# A minibinder against a RelE/StbE family toxin

The starting design is an 83-residue helical minibinder that rests its first and third helices against its target, a bacterial toxin of the RelE/StbE toxin-antitoxin family. All structures and binding effects here are computed estimates, with no experimental test behind them.

Target sequence: MPQIVFTATALRDLERLREFLRSKNPPAAQRAASAIINTIRKLESYPDIGRPIDDNDFSFRELLIDFGDTGYLAMYQYDGGERLTVLCIRHQKEAGY

Starting design: MKMSFTEFFRRLLRIANRLARAIKDAVVNGTDPEPTRREAMREMEALVREAFGEDADPDEYLEVFEIQPRVMARKLLERHRRQ

From binder helix 1, F5, F9 and L13 cover a largely hydrophobic patch that includes the target's I53, F60, M75, L87 and C88. On binder helix 3, E60 and E63 lie by the target's first helix, while Q68 and M72 meet target F60.

## E63A

Binder E63 lies against target T7 and A8 and hydrogen-bonds to the A8 backbone. Carrying E63A, the binder is predicted to be weaker than the starting design, and the change is dropped. The variant has no reliable placement on the target. A likely cause is that alanine cannot accept a hydrogen bond from the backbone at the start of the target's helix.

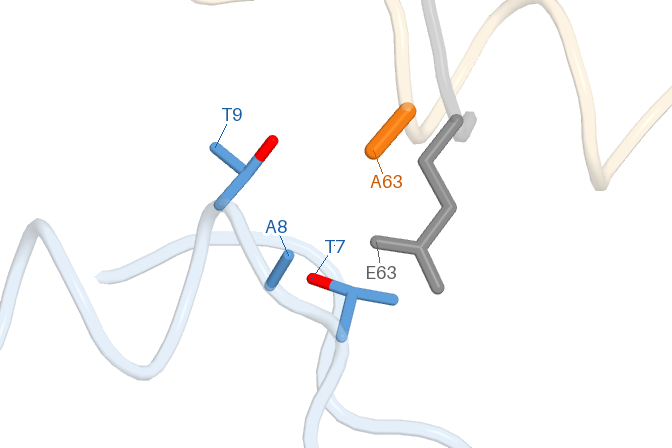
E63A beside target T7, A8 and T9, with the old side chain in gray, the new one in orange and target residues in blue. Only one of the repeated predictions is pictured each time, with dashes for its possible hydrogen bonds; the text follows the consensus of the predictions, so the two can differ.

## Y61N

Binder Y61, on helix 3, only grazes target R90. The Y61N variant is expected to bind worse and is set aside. Its position on the target is uncertain. The large ring may provide support that a short amide cannot, though so faint a contact explains little.

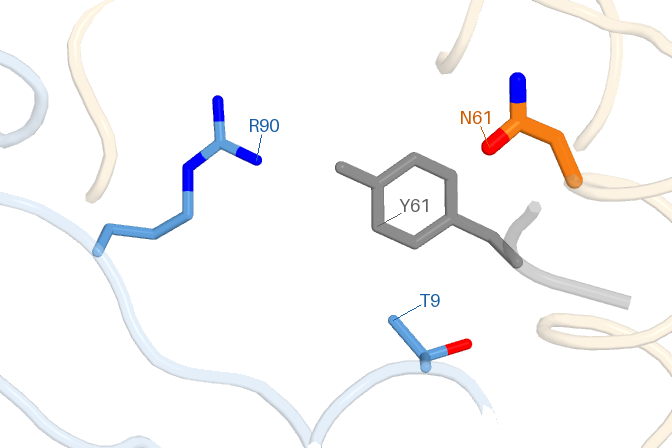
Y61N laid onto the earlier design's pose, with target T9 and R90.

## E63H

Histidine replaces the binder glutamate that meets target T7 and A8. Following E63H, the binder is predicted to hold the target less tightly, so glutamate stays. Again no dependable pose emerges. Histidine is polar and can hydrogen-bond, which suggests that the site needs glutamate's particular charge or reach.

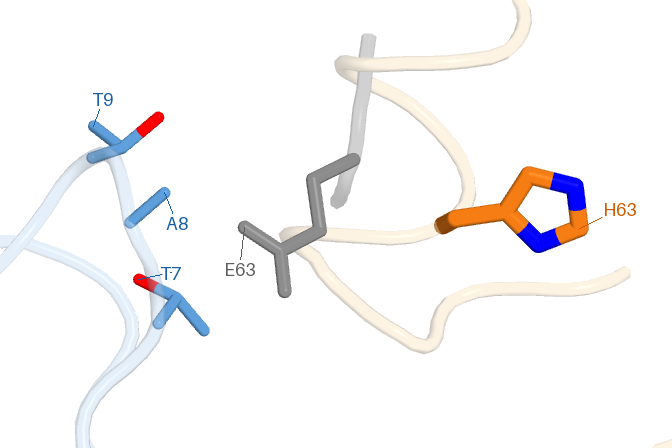
E63H with target T7, A8 and T9.

## F52Y

Binder F52, on helix 2, brushes target R90. F52Y yields a binder modeled to grip less firmly than the starting design, and it is not kept. The docking is uncertain, and the old contact does not reveal why an added hydroxyl should hurt.

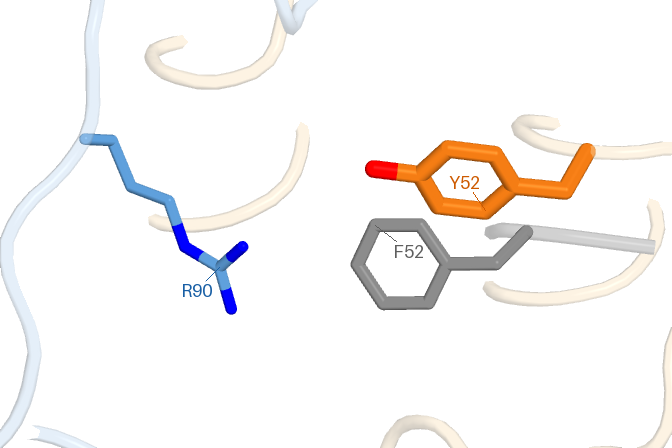
F52Y with target R90.

## R70A

Binder R70 sits on helix 3 without a lasting target contact. As a result of R70A, predicted affinity increases, and this becomes the working design.

A70 makes no lasting contact either. Elsewhere, binder E63 trades its contacts with target T7 and the A8 backbone for a salt bridge to R12. Binder M72 reaches target F58 and binder T6 settles against target E62, while binder F9 leaves target C88. The benefit seems indirect, perhaps because helix-favoring alanine steadies helix 3.

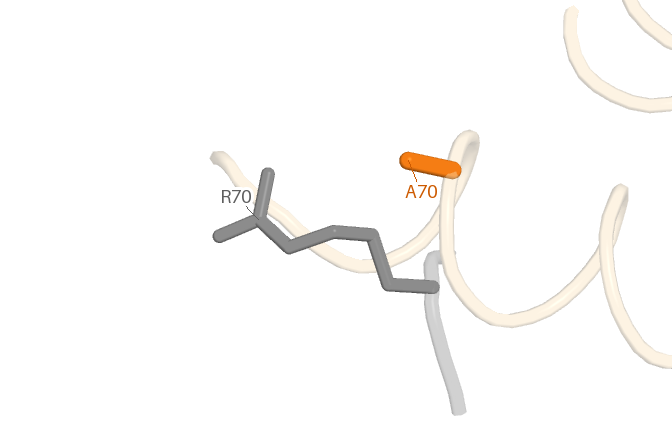
R70A, with no target residue close enough to be drawn.

## Q68W

In the working design, binder Q68 only skims target F60 and Q77. The predicted outcome of Q68W is a loss of affinity, and the change is discarded.

W68 leans on target L87. A few contacts form elsewhere, but binder K75 comes off target F58. The rigid indole may be too bulky to sit well beside target F60.

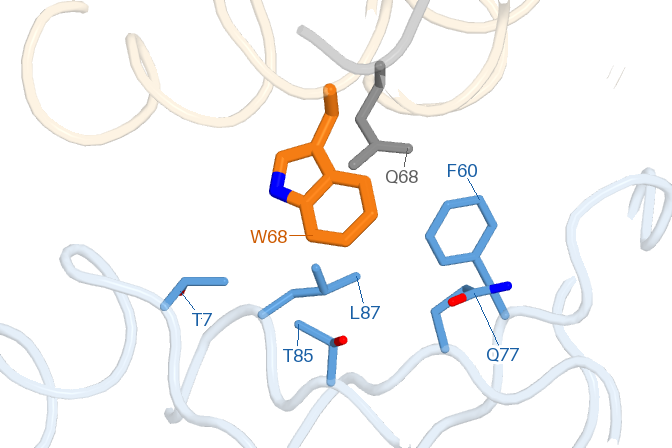
Q68W with target T7, F60, Q77, T85 and L87.

## T6K+N17I

On binder helix 1, T6 hydrogen-bonds to target E62 and N17 just reaches target F58. With T6K+N17I, the binder is probably weaker than the working design in the predictions, and neither change is kept.

K6 forms a salt bridge with target E62 but also approaches the positive R51. I17 rests against target N56 and F58, and binder E63 loses its bridge to target R12. Repulsion at position 6 is a plausible cost, but the two changes cannot be separated.

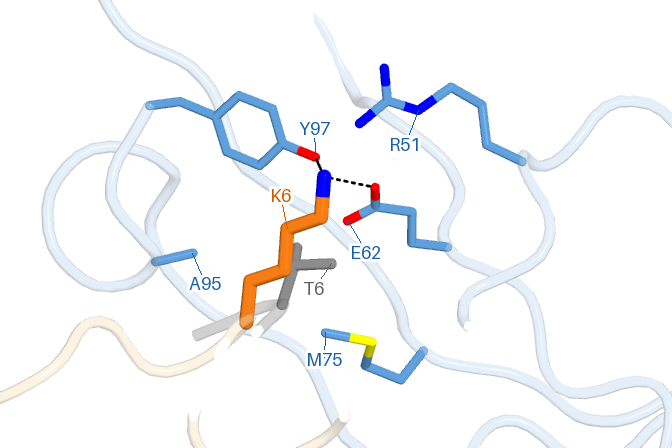
T6K with target R51, E62, M75, A95 and Y97.

## F5M+E63K

Binder F5 nestles among target M75, C88, R90 and A95. Binder E63 now hydrogen-bonds to target T9 and pairs with R12. The F5M+E63K variant is expected to bind far worse and is dropped.

It finds no trustworthy pose. Methionine lacks the broad face of the ring, and lysine would put a positive charge by target R12. Either or both could be responsible.

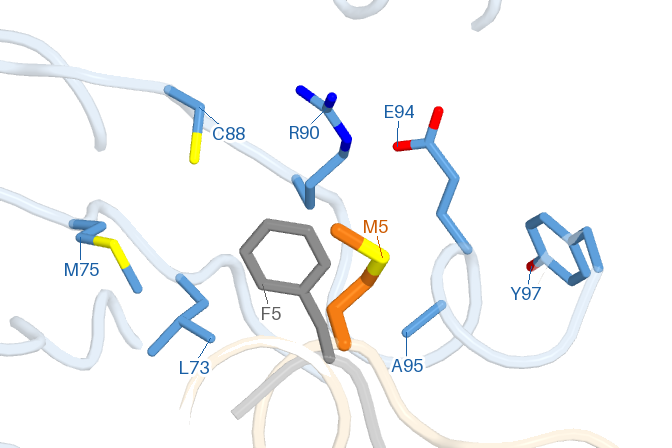
F5M with target L73, M75, C88, R90, E94, A95 and Y97.

## Q68M

Binder Q68, in marginal contact with target F60 and Q77, becomes methionine. Following Q68M, the binder is predicted to bind far more tightly, and it becomes the working design, retaining R70A.

M68 sits against target F60. Binder F9 regains target C88, binder F52 meets target R90, and binder E60 makes a backbone hydrogen bond with target T9. Binder F5 gives up target A95, and binder E63 its bridge to target R12. A slim, flexible, nonpolar chain probably fits the F60 ring better than either polar glutamine or bulky tryptophan.

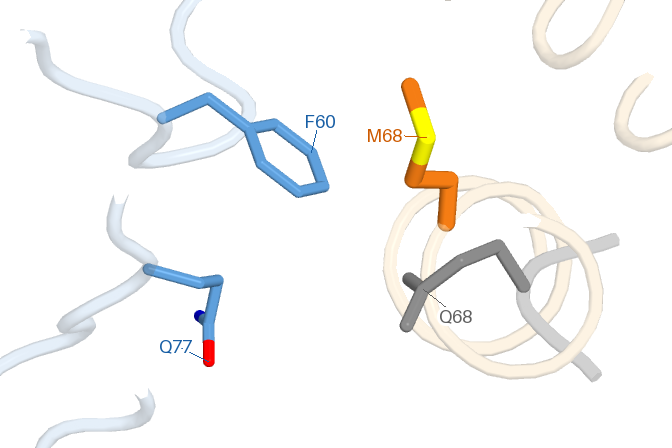
Q68M with target F60 and Q77.

## K2R

Binder K2, in the N-terminal loop, lies against target E94. K2R yields a binder modeled to grip about as firmly as the working design, so lysine stays. R2 has no persistent target contact, which suggests that the contact with E94 contributes little.

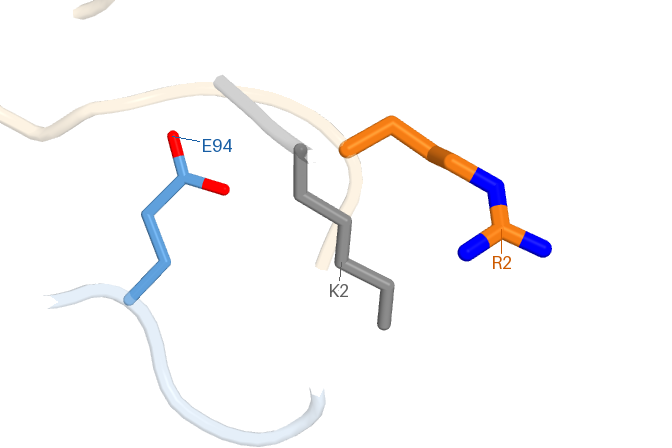
K2R with target E94.

## E66D

Binder E66, on helix 3, does not steadily touch the target. With E66D, predicted affinity holds, and the working design is unchanged. D66 also stays clear, while binder F5 picks up target A95 and binder F9 picks up target F60. Shortening an acid with no partner apparently matters little.

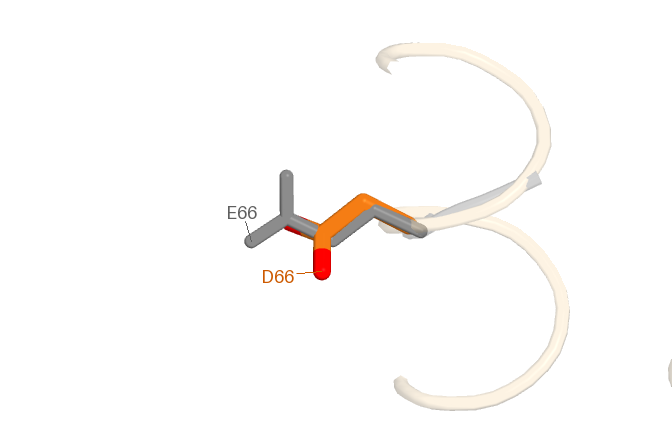
E66D, with no target residue near enough to show.

## N17M

Binder N17 lightly touches target N56 and F58. The prediction for N17M is essentially no change in affinity, and it is not adopted. M17 contacts both residues more fully, and binder F9 and R79 reach target F60 and F58, respectively. Extra nonpolar contact along this target loop seems insufficient by itself.

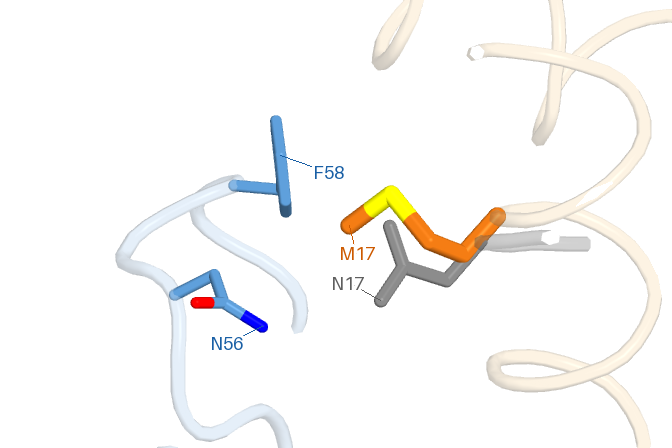
N17M with target N56 and F58.

## K2N

Asparagine replaces the binder lysine beside target E94. Carrying K2N, the binder is predicted to be about level with the working design, which stays as it is. N2 lets go of the target, and binder M1 meets target E94 instead. Position 2 does not appear to need a positive charge.

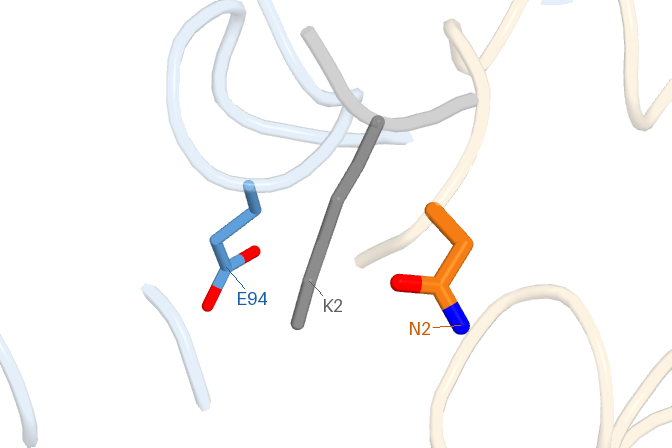
K2N with target E94.

## L13K+K75N

Binder L13 rests on target I53 and F60. Binder K75 lies along target F58 and hydrogen-bonds to S59. The L13K+K75N variant is expected to bind worse, and both changes are dropped.

K13 forms salt bridges with target D54 and D57 and keeps F60, but leaves I53. N75 only grazes target D57 and S59. Binder M72 and L76 lose target F58, and binder R79 loses its bond to the target's N56 backbone. The new bridges probably fail to repay the weakened hold on this loop, though neither change is isolated.

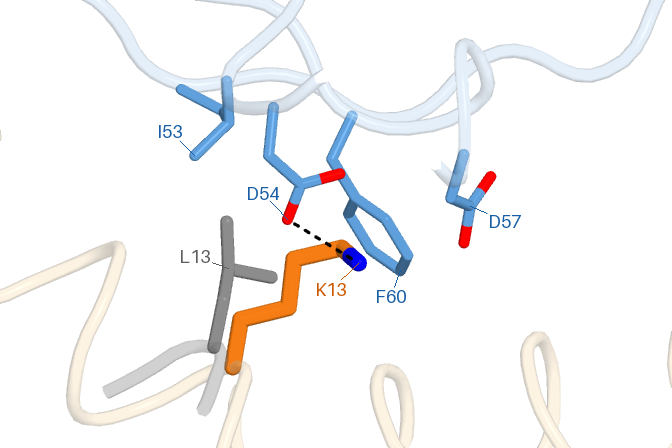
L13K with target I53, D54, D57 and F60.

## S4D+E63Y

Binder S4, just before helix 1, brushes target E94. Binder E63 touches target T7 and hydrogen-bonds to the A8 backbone. Following S4D+E63Y, the binder is predicted to bind far less tightly, and the pair is discarded.

D4 has no lasting contact. Y63 lies against target T7 and A8 without the hydrogen bond, while binder F52 and Y61 lose target R90 and T9, respectively. The result fits the earlier losses at position 63, but an acid near target E94 may also contribute.

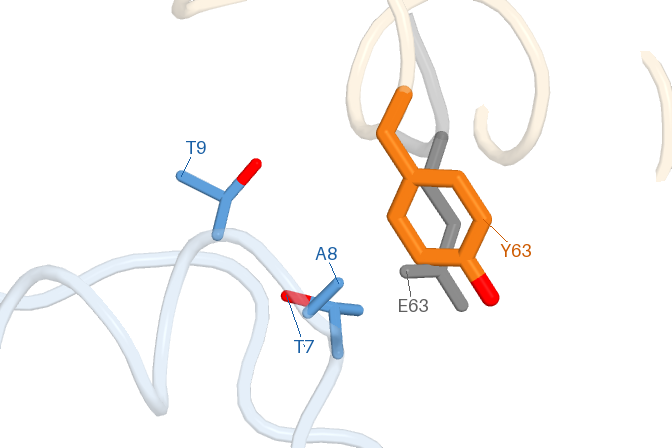
E63Y with target T7, A8 and T9.

## Y61E

By now, binder Y61 rests against target T9 and C88. Y61E yields a binder modeled to grip far less firmly, so tyrosine stays.

E61 makes only glancing contact with target R90. Binder E63 regains its bridge to target R12, but binder F5, F52 and E60 lose their links to target L73, R90 and T9, respectively. Taken with Y61N, this suggests that smaller polar side chains cannot replace the ring's surface.

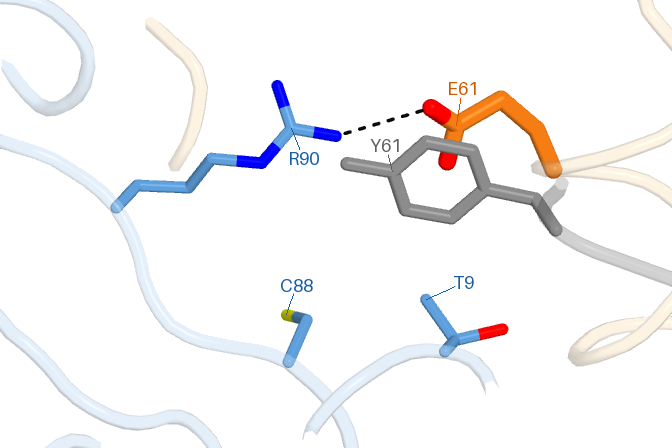
Y61E with target T9, C88 and R90.

## N17E+M44K

Binder N17 skims target N56 and F58, and M44, on binder helix 2, has no lasting target contact. As a result of N17E+M44K, predicted affinity increases, and both changes join the working design.

E17 contacts both loop residues and hydrogen-bonds to target N56, while K44 stays off the target. Binder S4 meets target A95, and binder F5 makes a backbone hydrogen bond with target E94. The links to target L73, R90 and T9 from binder F5, F52 and E60 are lost. The bond to N56 may supply what methionine at 17 could not, but K44 could also help indirectly.

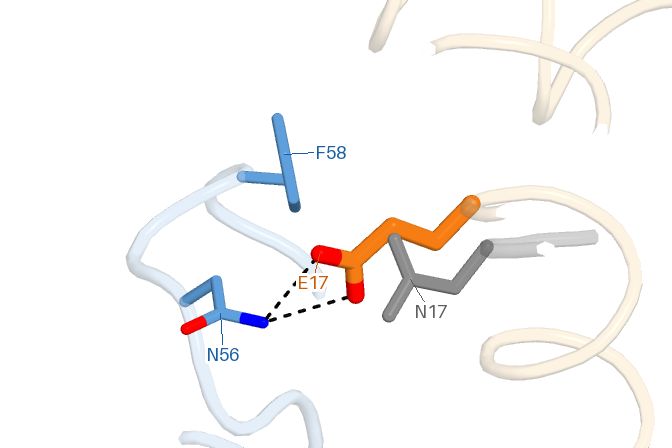
N17E with target N56 and F58.

## R10K

Binder R10 lies against target I53, close to the like-charged R51. The predicted outcome of R10K is about the same affinity, and arginine stays. K10 keeps both the I53 contact and the nearness to R51, so the swap probably alters little.

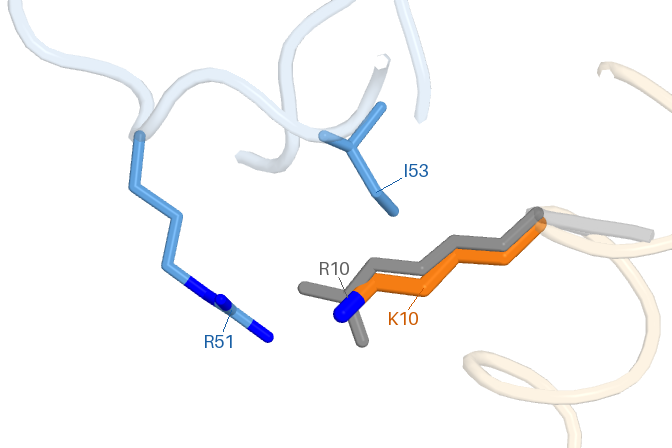
R10K with target R51 and I53.

## The final design

The best design carries N17E+M44K+Q68M+R70A. It has a confidently modeled interface and is predicted to bind far better than the starting design.

Final sequence: MKMSFTEFFRRLLRIAERLARAIKDAVVNGTDPEPTRREAMREKEALVREAFGEDADPDEYLEVFEIMPAVMARKLLERHRRQ

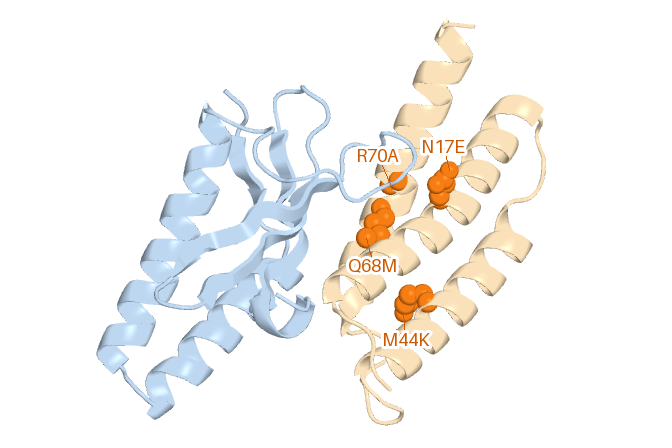
The final complex, with the target in pale blue, the binder in pale orange and the side chains that differ from the start as orange spheres.

## What the target wants from a binder

The predictions favor a hydrophobic center. Binder F5, F9 and L13 cover target I53, F60, M75 and C88, although none is tested alone. The clearest gain comes from a flexible, nonpolar methionine at binder position 68, against target F60.

Around that center, they favor glutamate at binder position 63, hydrogen-bonding to the start of the target's first helix, and tyrosine at 61, by target T9 and R90. Binder M72, K75, L76 and R79 hold the target loop from N56 to S59. So does E17, whose predicted benefit is seen only together with K44. Away from the interface, alanine is favored over arginine at 70, and the swaps tried at binder positions 2, 10 and 66 make little difference.

The predictions argue against replacing binder E63, putting a small polar residue at 61, tryptophan at 68 or tyrosine at 52. They also discourage counting on a new salt bridge when it comes with a nearby like charge or with lost hydrophobic contact.